# Tuning a minibinder against a lipopolysaccharide core phosphatase

A tryptophan in one of the target's helices offers a binder a broad aromatic face, at a site that also includes several β-strands and their loops. The target is lipopolysaccharide core heptose(II)-phosphate phosphatase from Enterobacteriaceae, possibly just one domain of it.

Target sequence: MQNYNLYSSNTVRTIQSATWFSAGRSLTVDKKMMDCGSGIYASINTLLKKSQNKNIVIFTHNHCLTYIAKNKRGVKFDPDYLNALVMHAENGKLFLDGEFVPG

Starting binder, 88 residues: MKRREFELGGGAKFTIFRAEKKSENSQWIFLFNLKVRDKEERREALRELAEAMEETAEELLEEEDDEEKDVVKELYKLFKLFMERVRQ

Computed backbone of the complex, before any changes:
Amino acid sequence: MQNYNLYSSNTVRTIQSATWFSAGRSLTVDKKMMDCGSGIYASINTLLKKSQNKNIVIFTHNHCLTYIAKNKRGVKFDPDYLNALVMHAENGKLFLDGEFVPG
Amino acid sequence: MKRREFELGGGAKFTIFRAEKKSENSQWIFLFNLKVRDKEERREALRELAEAMEETAEELLEEEDDEEKDVVKELYKLFKLFMERVRQ
Repeated sequence: MQNYNLYSSNTVRTIQSATWFSAGRSLTVDKKMMDCGSGIYASINTLLKKSQNKNIVIFTHNHCLTYIAKNKRGVKFDPDYLNALVMHAENGKLFLDGEFVPG
Repeated sequence: MKRREFELGGGAKFTIFRAEKKSENSQWIFLFNLKVRDKEERREALRELAEAMEETAEELLEEEDDEEKDVVKELYKLFKLFMERVRQ
């Protein structure tokens, strides 16, 4: 039924959110999901490889979402503007497909 | 590159941008940052988001453009599982 793996950065806030979302399913903590710069793509690709063909869900930080959105779209966002990004991976490349901006 | 915005409850927005064709074997990645300090407010915010996405997804699924629907369908599946958790 579930076709995803769940990951979280290494903070109390992200772990609590991911644990609640997991509904008792497995959660993997990866401290590299706190490192919000160019290295985030290598970290995401590592998680994709660990997950084989499964989709992944990552609970991380606004600065990571902001970095990815700016880098992929070329537009700077306020760090508080993003709650979610949707991306896909194809042949080792990452593509930004969507973003959620809270009210 | 095309952009399509969806208005959600509480003034929230979801934006889809598709510049590249996605193969069916691609992996999806959903990154979340929930900037709500209180645990109960965080659950409520996720529930409201899931309900808004469910309504939006129903409208999108009636349209004929399947490529944009892939993103919404996967997000909808994830939030449906979340809604099952919340409704307990």

Nothing was tested at the bench: all structures and binding effects were predicted by a model.

At the start, the binder's third strand paired with target strands on both sides, its second strand ran along the target's C-terminal segment, and its two helices met target Trp20 and Phe21. In each round, a script altered the working design, meaning the best one so far. Residues below are the binder's unless assigned to the target.

## Lys13Thr/Leu81Gln/Arg85Ile

Relative to the working design, Lys13Thr/Leu81Gln/Arg85Ile gave a roughly equivalent predicted binder and was not kept. Thr13 preserved the second strand's backbone hydrogen bond to target Val101. In the second helix, Leu81 had rested on target Tyr4, and Arg85 on target Trp20 and Ala23, whereas their replacements only grazed the surface. Those helix contacts may have contributed little.

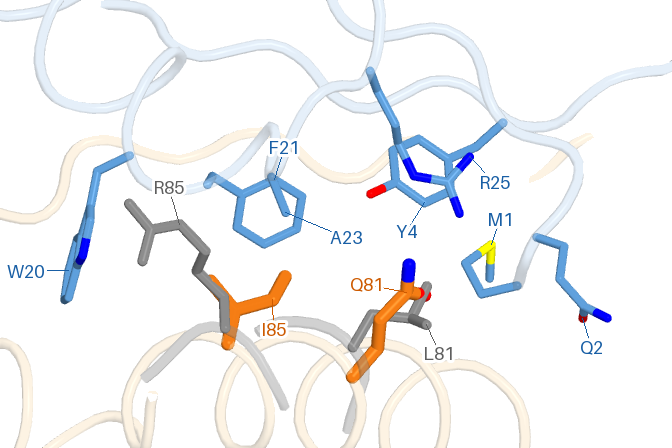
Arg85Ile and Leu81Gln near target Tyr4, Trp20, Phe21 and Ala23, with old side chains gray, new ones orange and target residues blue. Each close-up shows one of several predicted models, with close polar atoms joined by dashes; the text counts only contacts that most of the models share.

## Ser23Leu/Phe30Ile/Glu74His

Ser23Leu/Phe30Ile/Glu74His sharply lowered predicted affinity, leaving no reliable bound structure. In a loop, Ser23 had hydrogen-bonded to target Glu90, which a leucine side chain cannot do. Phe30, in the third strand, had covered target Val57 and Val86, while Glu74, in the second helix, had hardly reached the target. The blame could not be divided among them.

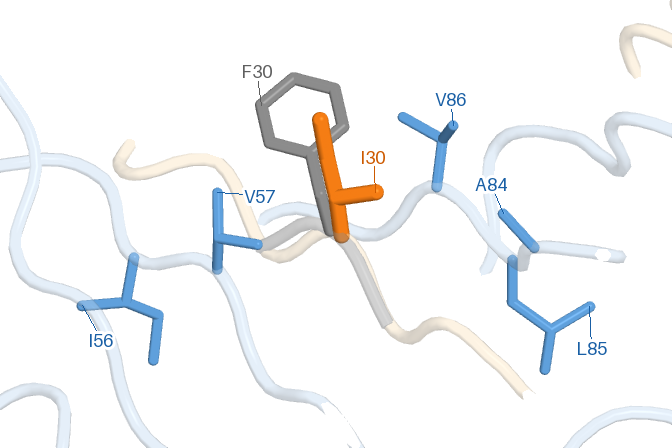
Phe30Ile beside target Val57 and Val86.

## Phe14Leu/Ile29Asp/Leu31Met

In silico, the Phe14Leu/Ile29Asp/Leu31Met variant's affinity fell far below the working design's, with no dependable pose. Phe14 had lain against target Glu99 and Phe100. In the third strand, Ile29 and Leu31 had nestled among target Ile44, Leu48, Ile56, Ile58, Leu85 and Met87. Burying a charge among such hydrocarbons is costly, making aspartate the likeliest suspect.

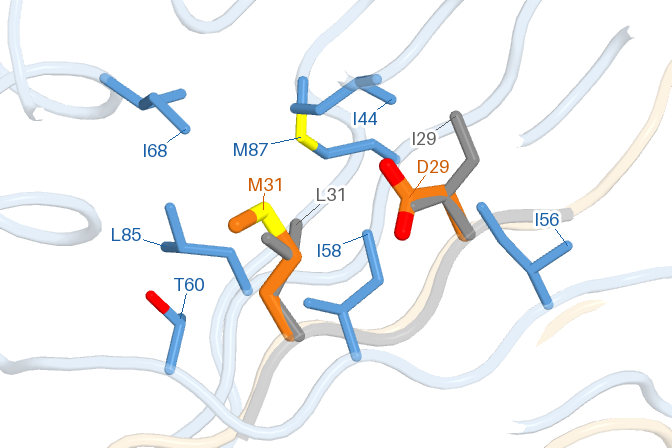
Leu31Met and Ile29Asp among target Ile44, Ile56, Ile58, Leu85 and Met87.

## Glu20Leu/Arg43Leu/Val71Trp

With Glu20Leu/Arg43Leu/Val71Trp, the binder was expected to bind worse. Loop position 20 moved from target Phe95 to Asp97, and helix position 71 from target Asp97 to Val86, while Leu43 stayed on target Trp20. Nearby, Lys22 lost target His88, and Ser23 lost its backbone bond to target Glu90. The added hydrophobic groups may have displaced this loop.

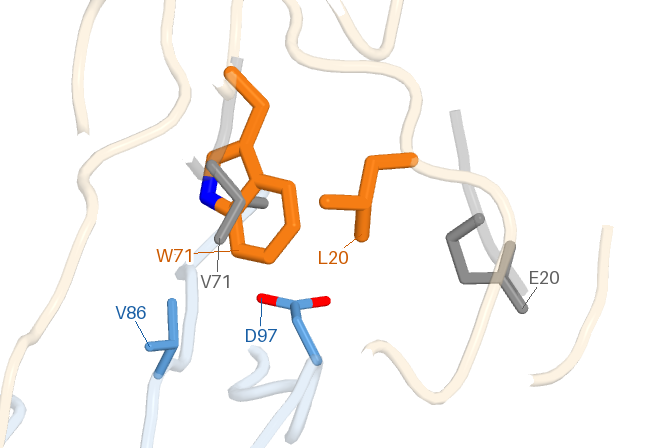
Glu20Leu and Val71Trp near target Val86 and Asp97, with the old binder laid onto the new pose.

## Lys13Tyr/Glu20Met/Phe82Met

Lys13Tyr/Glu20Met/Phe82Met made a poorer predicted binder than the working design. Tyr13 added packing against target Val101, and Met82 still met target Phe21, though without an aromatic ring. Met20 gave up target Phe95 and only brushed target His88, which Lys22 again lost. Asn33 also lost its bond to the backbone of target Leu82. The extra packing apparently did not offset these scattered losses.

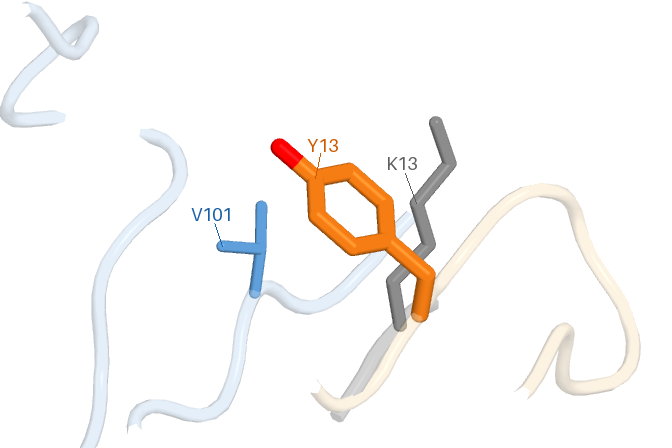
Lys13Tyr next to target Val101.

## Gln27Met/Phe32Val/Leu34Phe

The effect of Gln27Met/Phe32Val/Leu34Phe was a steep drop in predicted affinity, with no credible complex. At the start of the third strand, Gln27 had hydrogen-bonded to the backbone of target Leu48, Gln52 and Lys54, and methionine lacks the donors for that. Valine would cover less of target Val57, Phe59 and Ala84 than Phe32 had. Leu34 had made only glancing contact, and no single cause was isolated.

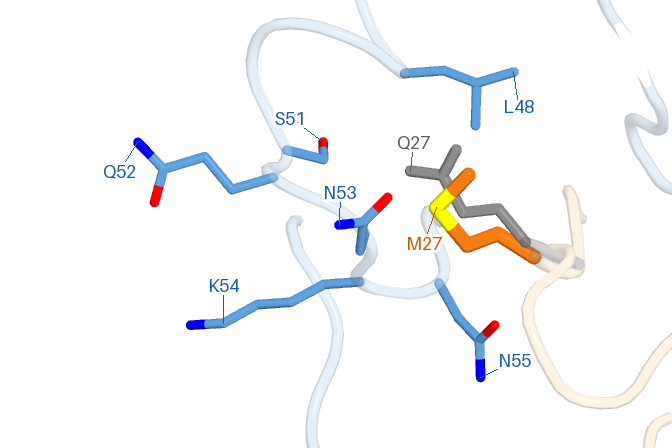
Gln27Met beside target Leu48, Gln52, Asn53 and Lys54.

## Lys13Arg/Asn33Phe/Arg43Lys

The computed affinity of Lys13Arg/Asn33Phe/Arg43Lys declined relative to the working design. Arg13 and Lys43 kept their predecessors' charges and contacts. At the end of the third strand, Phe33 still lay against target His61, Asn62 and Leu65, but lost the asparagine's hydrogen bonds to the backbone of target Asn62 and Leu82. That loss seemed the most plausible cause.

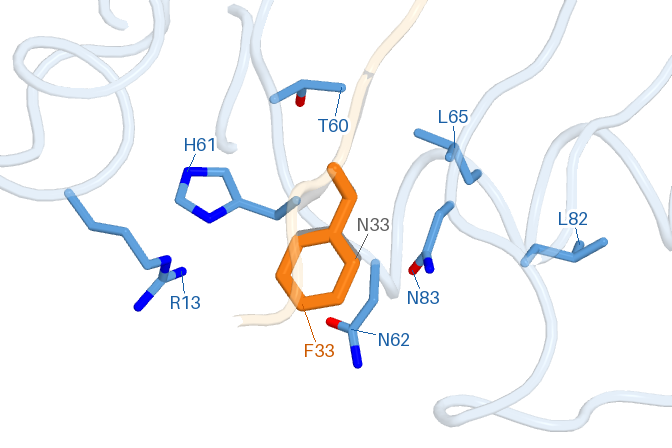
Asn33Phe among target His61, Asn62, Leu65 and Leu82.

## Ala12Asn

With Ala12Asn alone, the binder was predicted to bind about equally well, and the working design stayed unchanged. In the second strand, alanine had touched target Pro102. Asparagine also reached target Phe100 and hydrogen-bonded to the backbone of target Gly103. A bond to a chain terminus, where water competes, may be worth little.

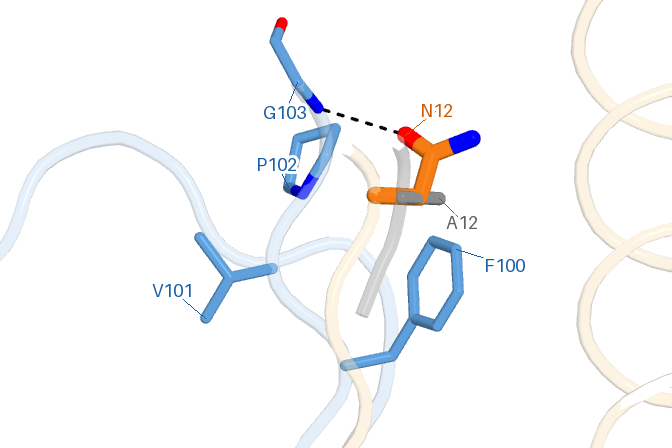
Ala12Asn near target Phe100, Pro102 and Gly103.

## Leu8Tyr/Phe17Arg/Phe30Ile

Compared with the working design, Leu8Tyr/Phe17Arg/Phe30Ile produced a weaker modelled binder. Tyr8 remained on target Phe100. In the loop after the second strand, Phe17 had spread across target Arg73 and Leu96 through Glu99. Arginine traded much of that coverage for a salt bridge to target Glu99. Ile30 kept its strand pairing but lost target Val57 and Val86, so reduced packing at either position could account for the decline.

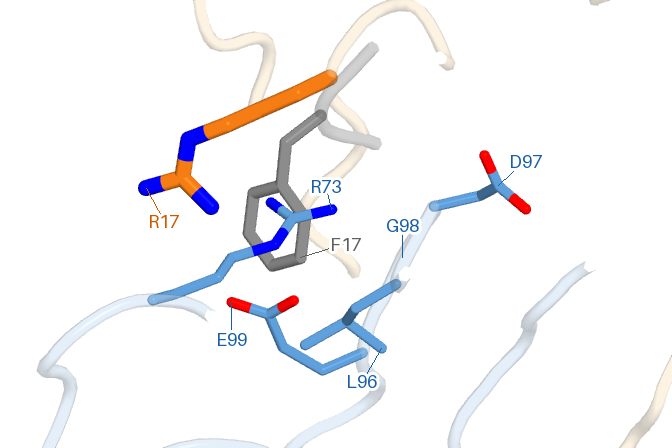
Phe17Arg near target Arg73, Leu96 and Glu99.

## Asn33Leu

Asn33Leu by itself greatly lowered predicted affinity, and no trustworthy pose remained. Leucine is close to asparagine in size but cannot make its side-chain hydrogen bonds to the target backbone. Together with the phenylalanine variant, this suggested a need for a polar group here. The contacts did not explain why leucine fared worse than the larger ring.

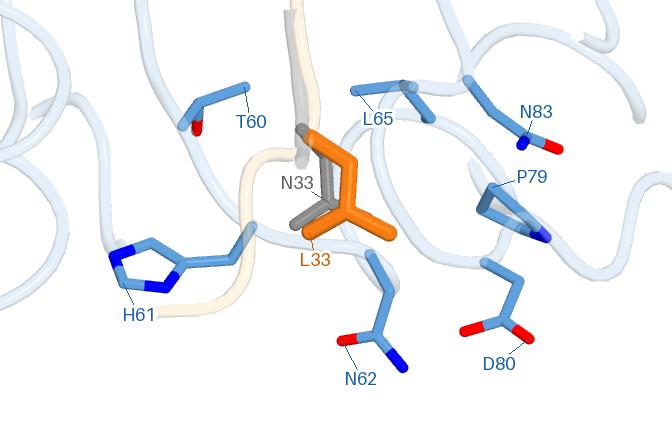
Asn33Leu beside target His61, Asn62, Leu65 and Asn83.

## Gln27Arg

In silico, Gln27Arg improved affinity, and this variant became the working design. Arginine kept the hydrogen bonds to the backbone of target Leu48 and Lys54, dropped the one to target Gln52, and added packing against target Lys54. Backbone carbonyls at the end of a helix welcome a positively charged donor, which may explain the gain.

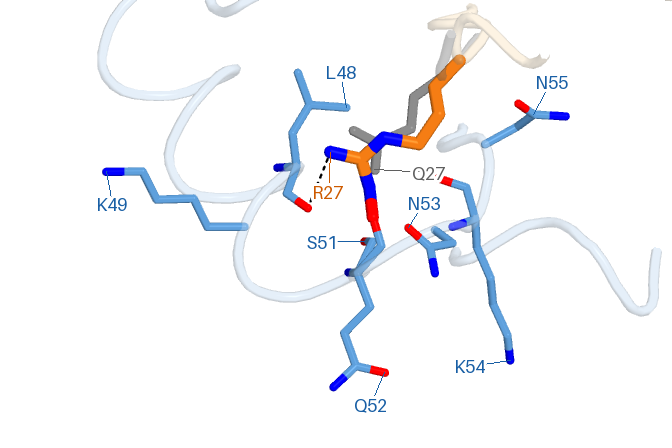
Gln27Arg against target Leu48, Asn53 and Lys54.

## Ser23Leu/Phe32His/Leu49Tyr

Given Ser23Leu/Phe32His/Leu49Tyr, the binder was expected to bind far worse, and it could not be placed reliably. Ser23 had by then only skimmed target Glu90. Histidine brought polarity to where Phe32 had met target Val57, Phe59, Leu82 and Ala84, and tyrosine added bulk where the first helix met target Phe100. Either could have disturbed hydrophobic packing.

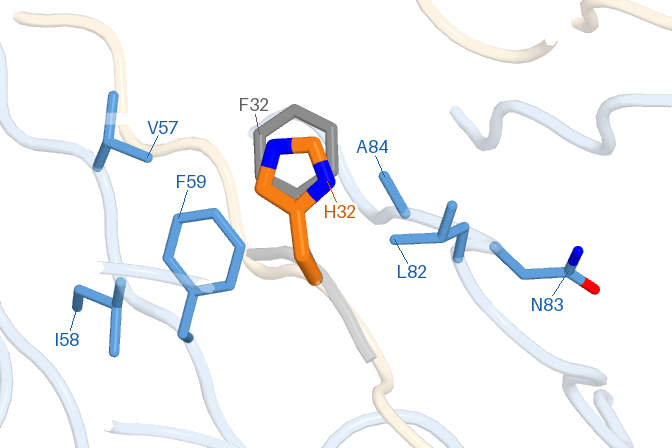
Phe32His among target Val57, Phe59, Leu82 and Ala84.

## Phe17Ser/Ile29Asp/Leu78Phe

Against the working design, Phe17Ser/Ile29Asp/Leu78Phe made a much poorer predicted binder, without a convincing pose. Serine removed the broad ring at position 17, and phenylalanine enlarged a helix residue lying against target Met1, Tyr4 and Val57. Aspartate again replaced Ile29 in its hydrophobic pocket, strengthening the suspicion against it without proving it.

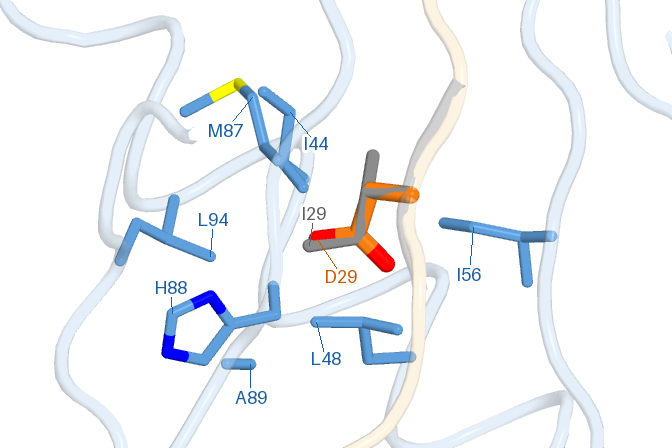
Ile29Asp surrounded by target Ile44, Leu48, Ile56 and Met87.

## Thr15Ile

Thr15Ile lowered the modelled affinity. Isoleucine preserved the second strand's backbone bond to target Glu99 and added packing against that residue. A hydroxyl may suit an acidic neighbor better than hydrocarbon does, although contacts also came and went elsewhere and offered no clear explanation.

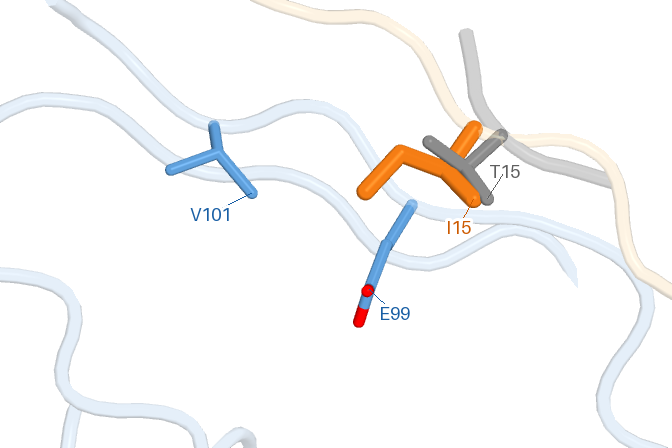
Thr15Ile alongside target Glu99 and Val101.

## Phe17Arg/Val36Lys/Leu81Val

The Phe17Arg/Val36Lys/Leu81Val variant's calculated affinity fell below the working design's. Arg17 again formed a salt bridge with target Glu99 while losing target Leu96 and Gly98. Loop position 36 left target Tyr81 and scarcely reached target Arg13, while Val81 kept target Met1 and added target Arg25. For a second time, the salt bridge came without an overall gain.

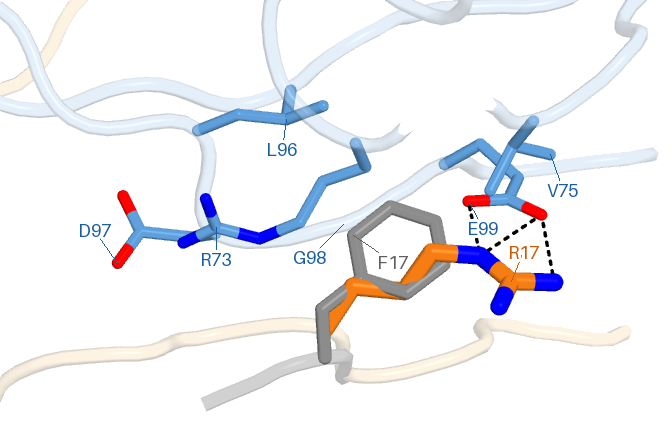
Phe17Arg beside target Arg73, Val75, Leu96 and Glu99.

## Phe17Thr/Phe32Asn/Glu74Met

With Phe17Thr/Phe32Asn/Glu74Met, weaker binding was predicted. Thr17 hydrogen-bonded to target Arg73 but covered much less surface. Asn32 bonded to the backbone of target Ile58 yet lost target Val57 and Leu82. Met74 exchanged a hydrogen bond to target Tyr4 for contact with target Met1. Small polar groups seemed poor replacements for the two rings.

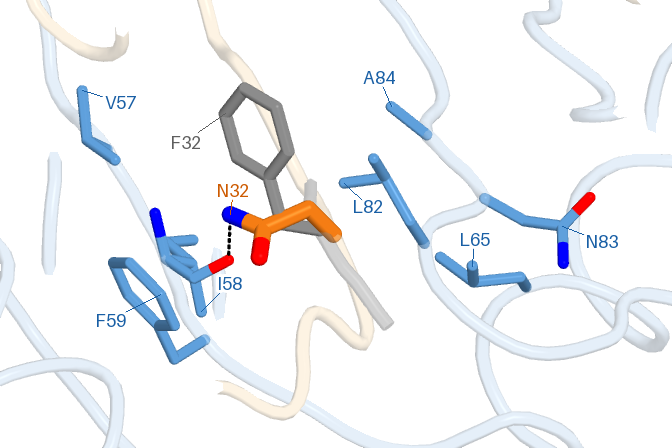
Phe32Asn near target Val57, Ile58, Phe59 and Ala84.

## Ala12Asn/Phe17Met/Leu34Val

Relative to the working design, Ala12Asn/Phe17Met/Leu34Val made a far better predicted binder, and all three substitutions were carried forward. Asn12 again bonded to target Gly103. Flexible, nonpolar Met17 retained most of the ring's contacts and added a backbone bond to target Arg73, while neighboring Arg18 gained a salt bridge to target Asp97.

Just past the third strand, Leu34 had by then settled against the target. The smaller valine gave up target Ala18, Phe21 and Leu82 but gained packing and a backbone bond with target Arg13. Since Ala12Asn had been neutral in an earlier background, the other two were likelier contributors, though neither was tested alone.

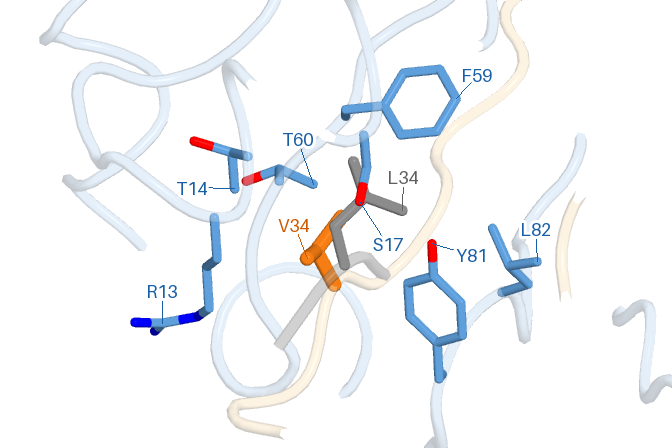
Leu34Val among target Arg13, Thr14, Ser17, Phe59 and Tyr81.

## Phe14Leu/Val36Lys/Lys39Pro

Phe14Leu/Val36Lys/Lys39Pro raised predicted affinity, and the variant became the working design. Leu14 kept target Phe100 but lost target Val86, Gly98 and Glu99. Lys36 stayed against target Arg13, and Pro39 largely withdrew from target Gln16 and Trp20. These thinner contacts did not explain the gain, though proline can stabilize the start of a helix. Phe14Leu and Val36Lys had each appeared in a losing combination, a reminder that a group's outcome need not apply to each member.

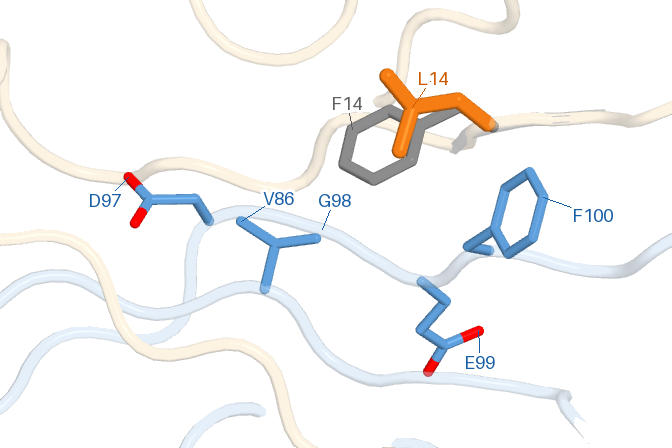
Phe14Leu near target Val86, Gly98, Glu99 and Phe100.

## What this target wants from a binder

The best design carried Ala12Asn/Phe14Leu/Phe17Met/Gln27Arg/Leu34Val/Val36Lys/Lys39Pro. It had a confidently modelled interface and was predicted to bind far better than the starting design.

Final sequence: MKRREFELGGGNKLTIMRAEKKSENSRWIFLFNVKKRDPEERREALRELAEAMEETAEELLEEEDDEEKDVVKELYKLFKLFMERVRQ

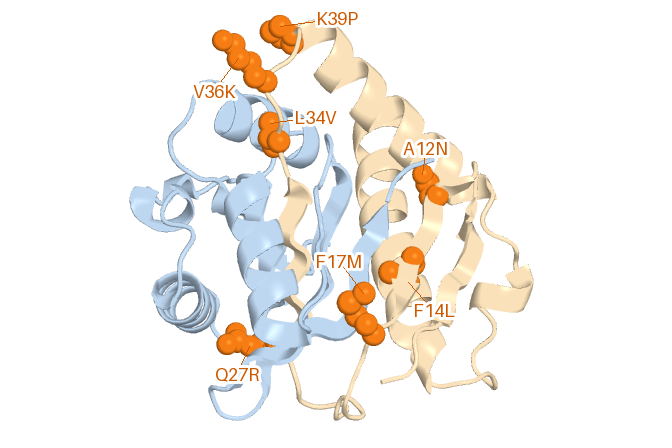
The whole final complex, with the target pale blue, the binder pale orange and side chains that differ from the start shown as orange spheres.

The predictions favored a third strand paired with the target on both sides, hydrophobic in the middle and polar at its ends. Ile29 and Leu31 filled an aliphatic pocket, and Phe30 and Phe32 covered the surface around target Val57, Phe59 and Val86. The clearest evidence came from single substitutions at the ends, where both residues bonded to the target backbone: arginine was preferred to glutamine at 27, and asparagine strongly preferred to leucine at 33.

Around that strand, the predictions favored threonine over isoleucine at 15 and, on evidence from combinations, methionine at 17 and valine at 34. Leu8, Leu14 and Leu49 surrounded target Phe100, while the helices covered target Trp20 and Phe21.

The predictions argued against nonpolar replacements for Asn33 and, less directly, against a charge at 29, small or polar residues at 32, and polar or charged ones at 17. An extra contact at the rim was not, by itself, enough to improve predicted binding.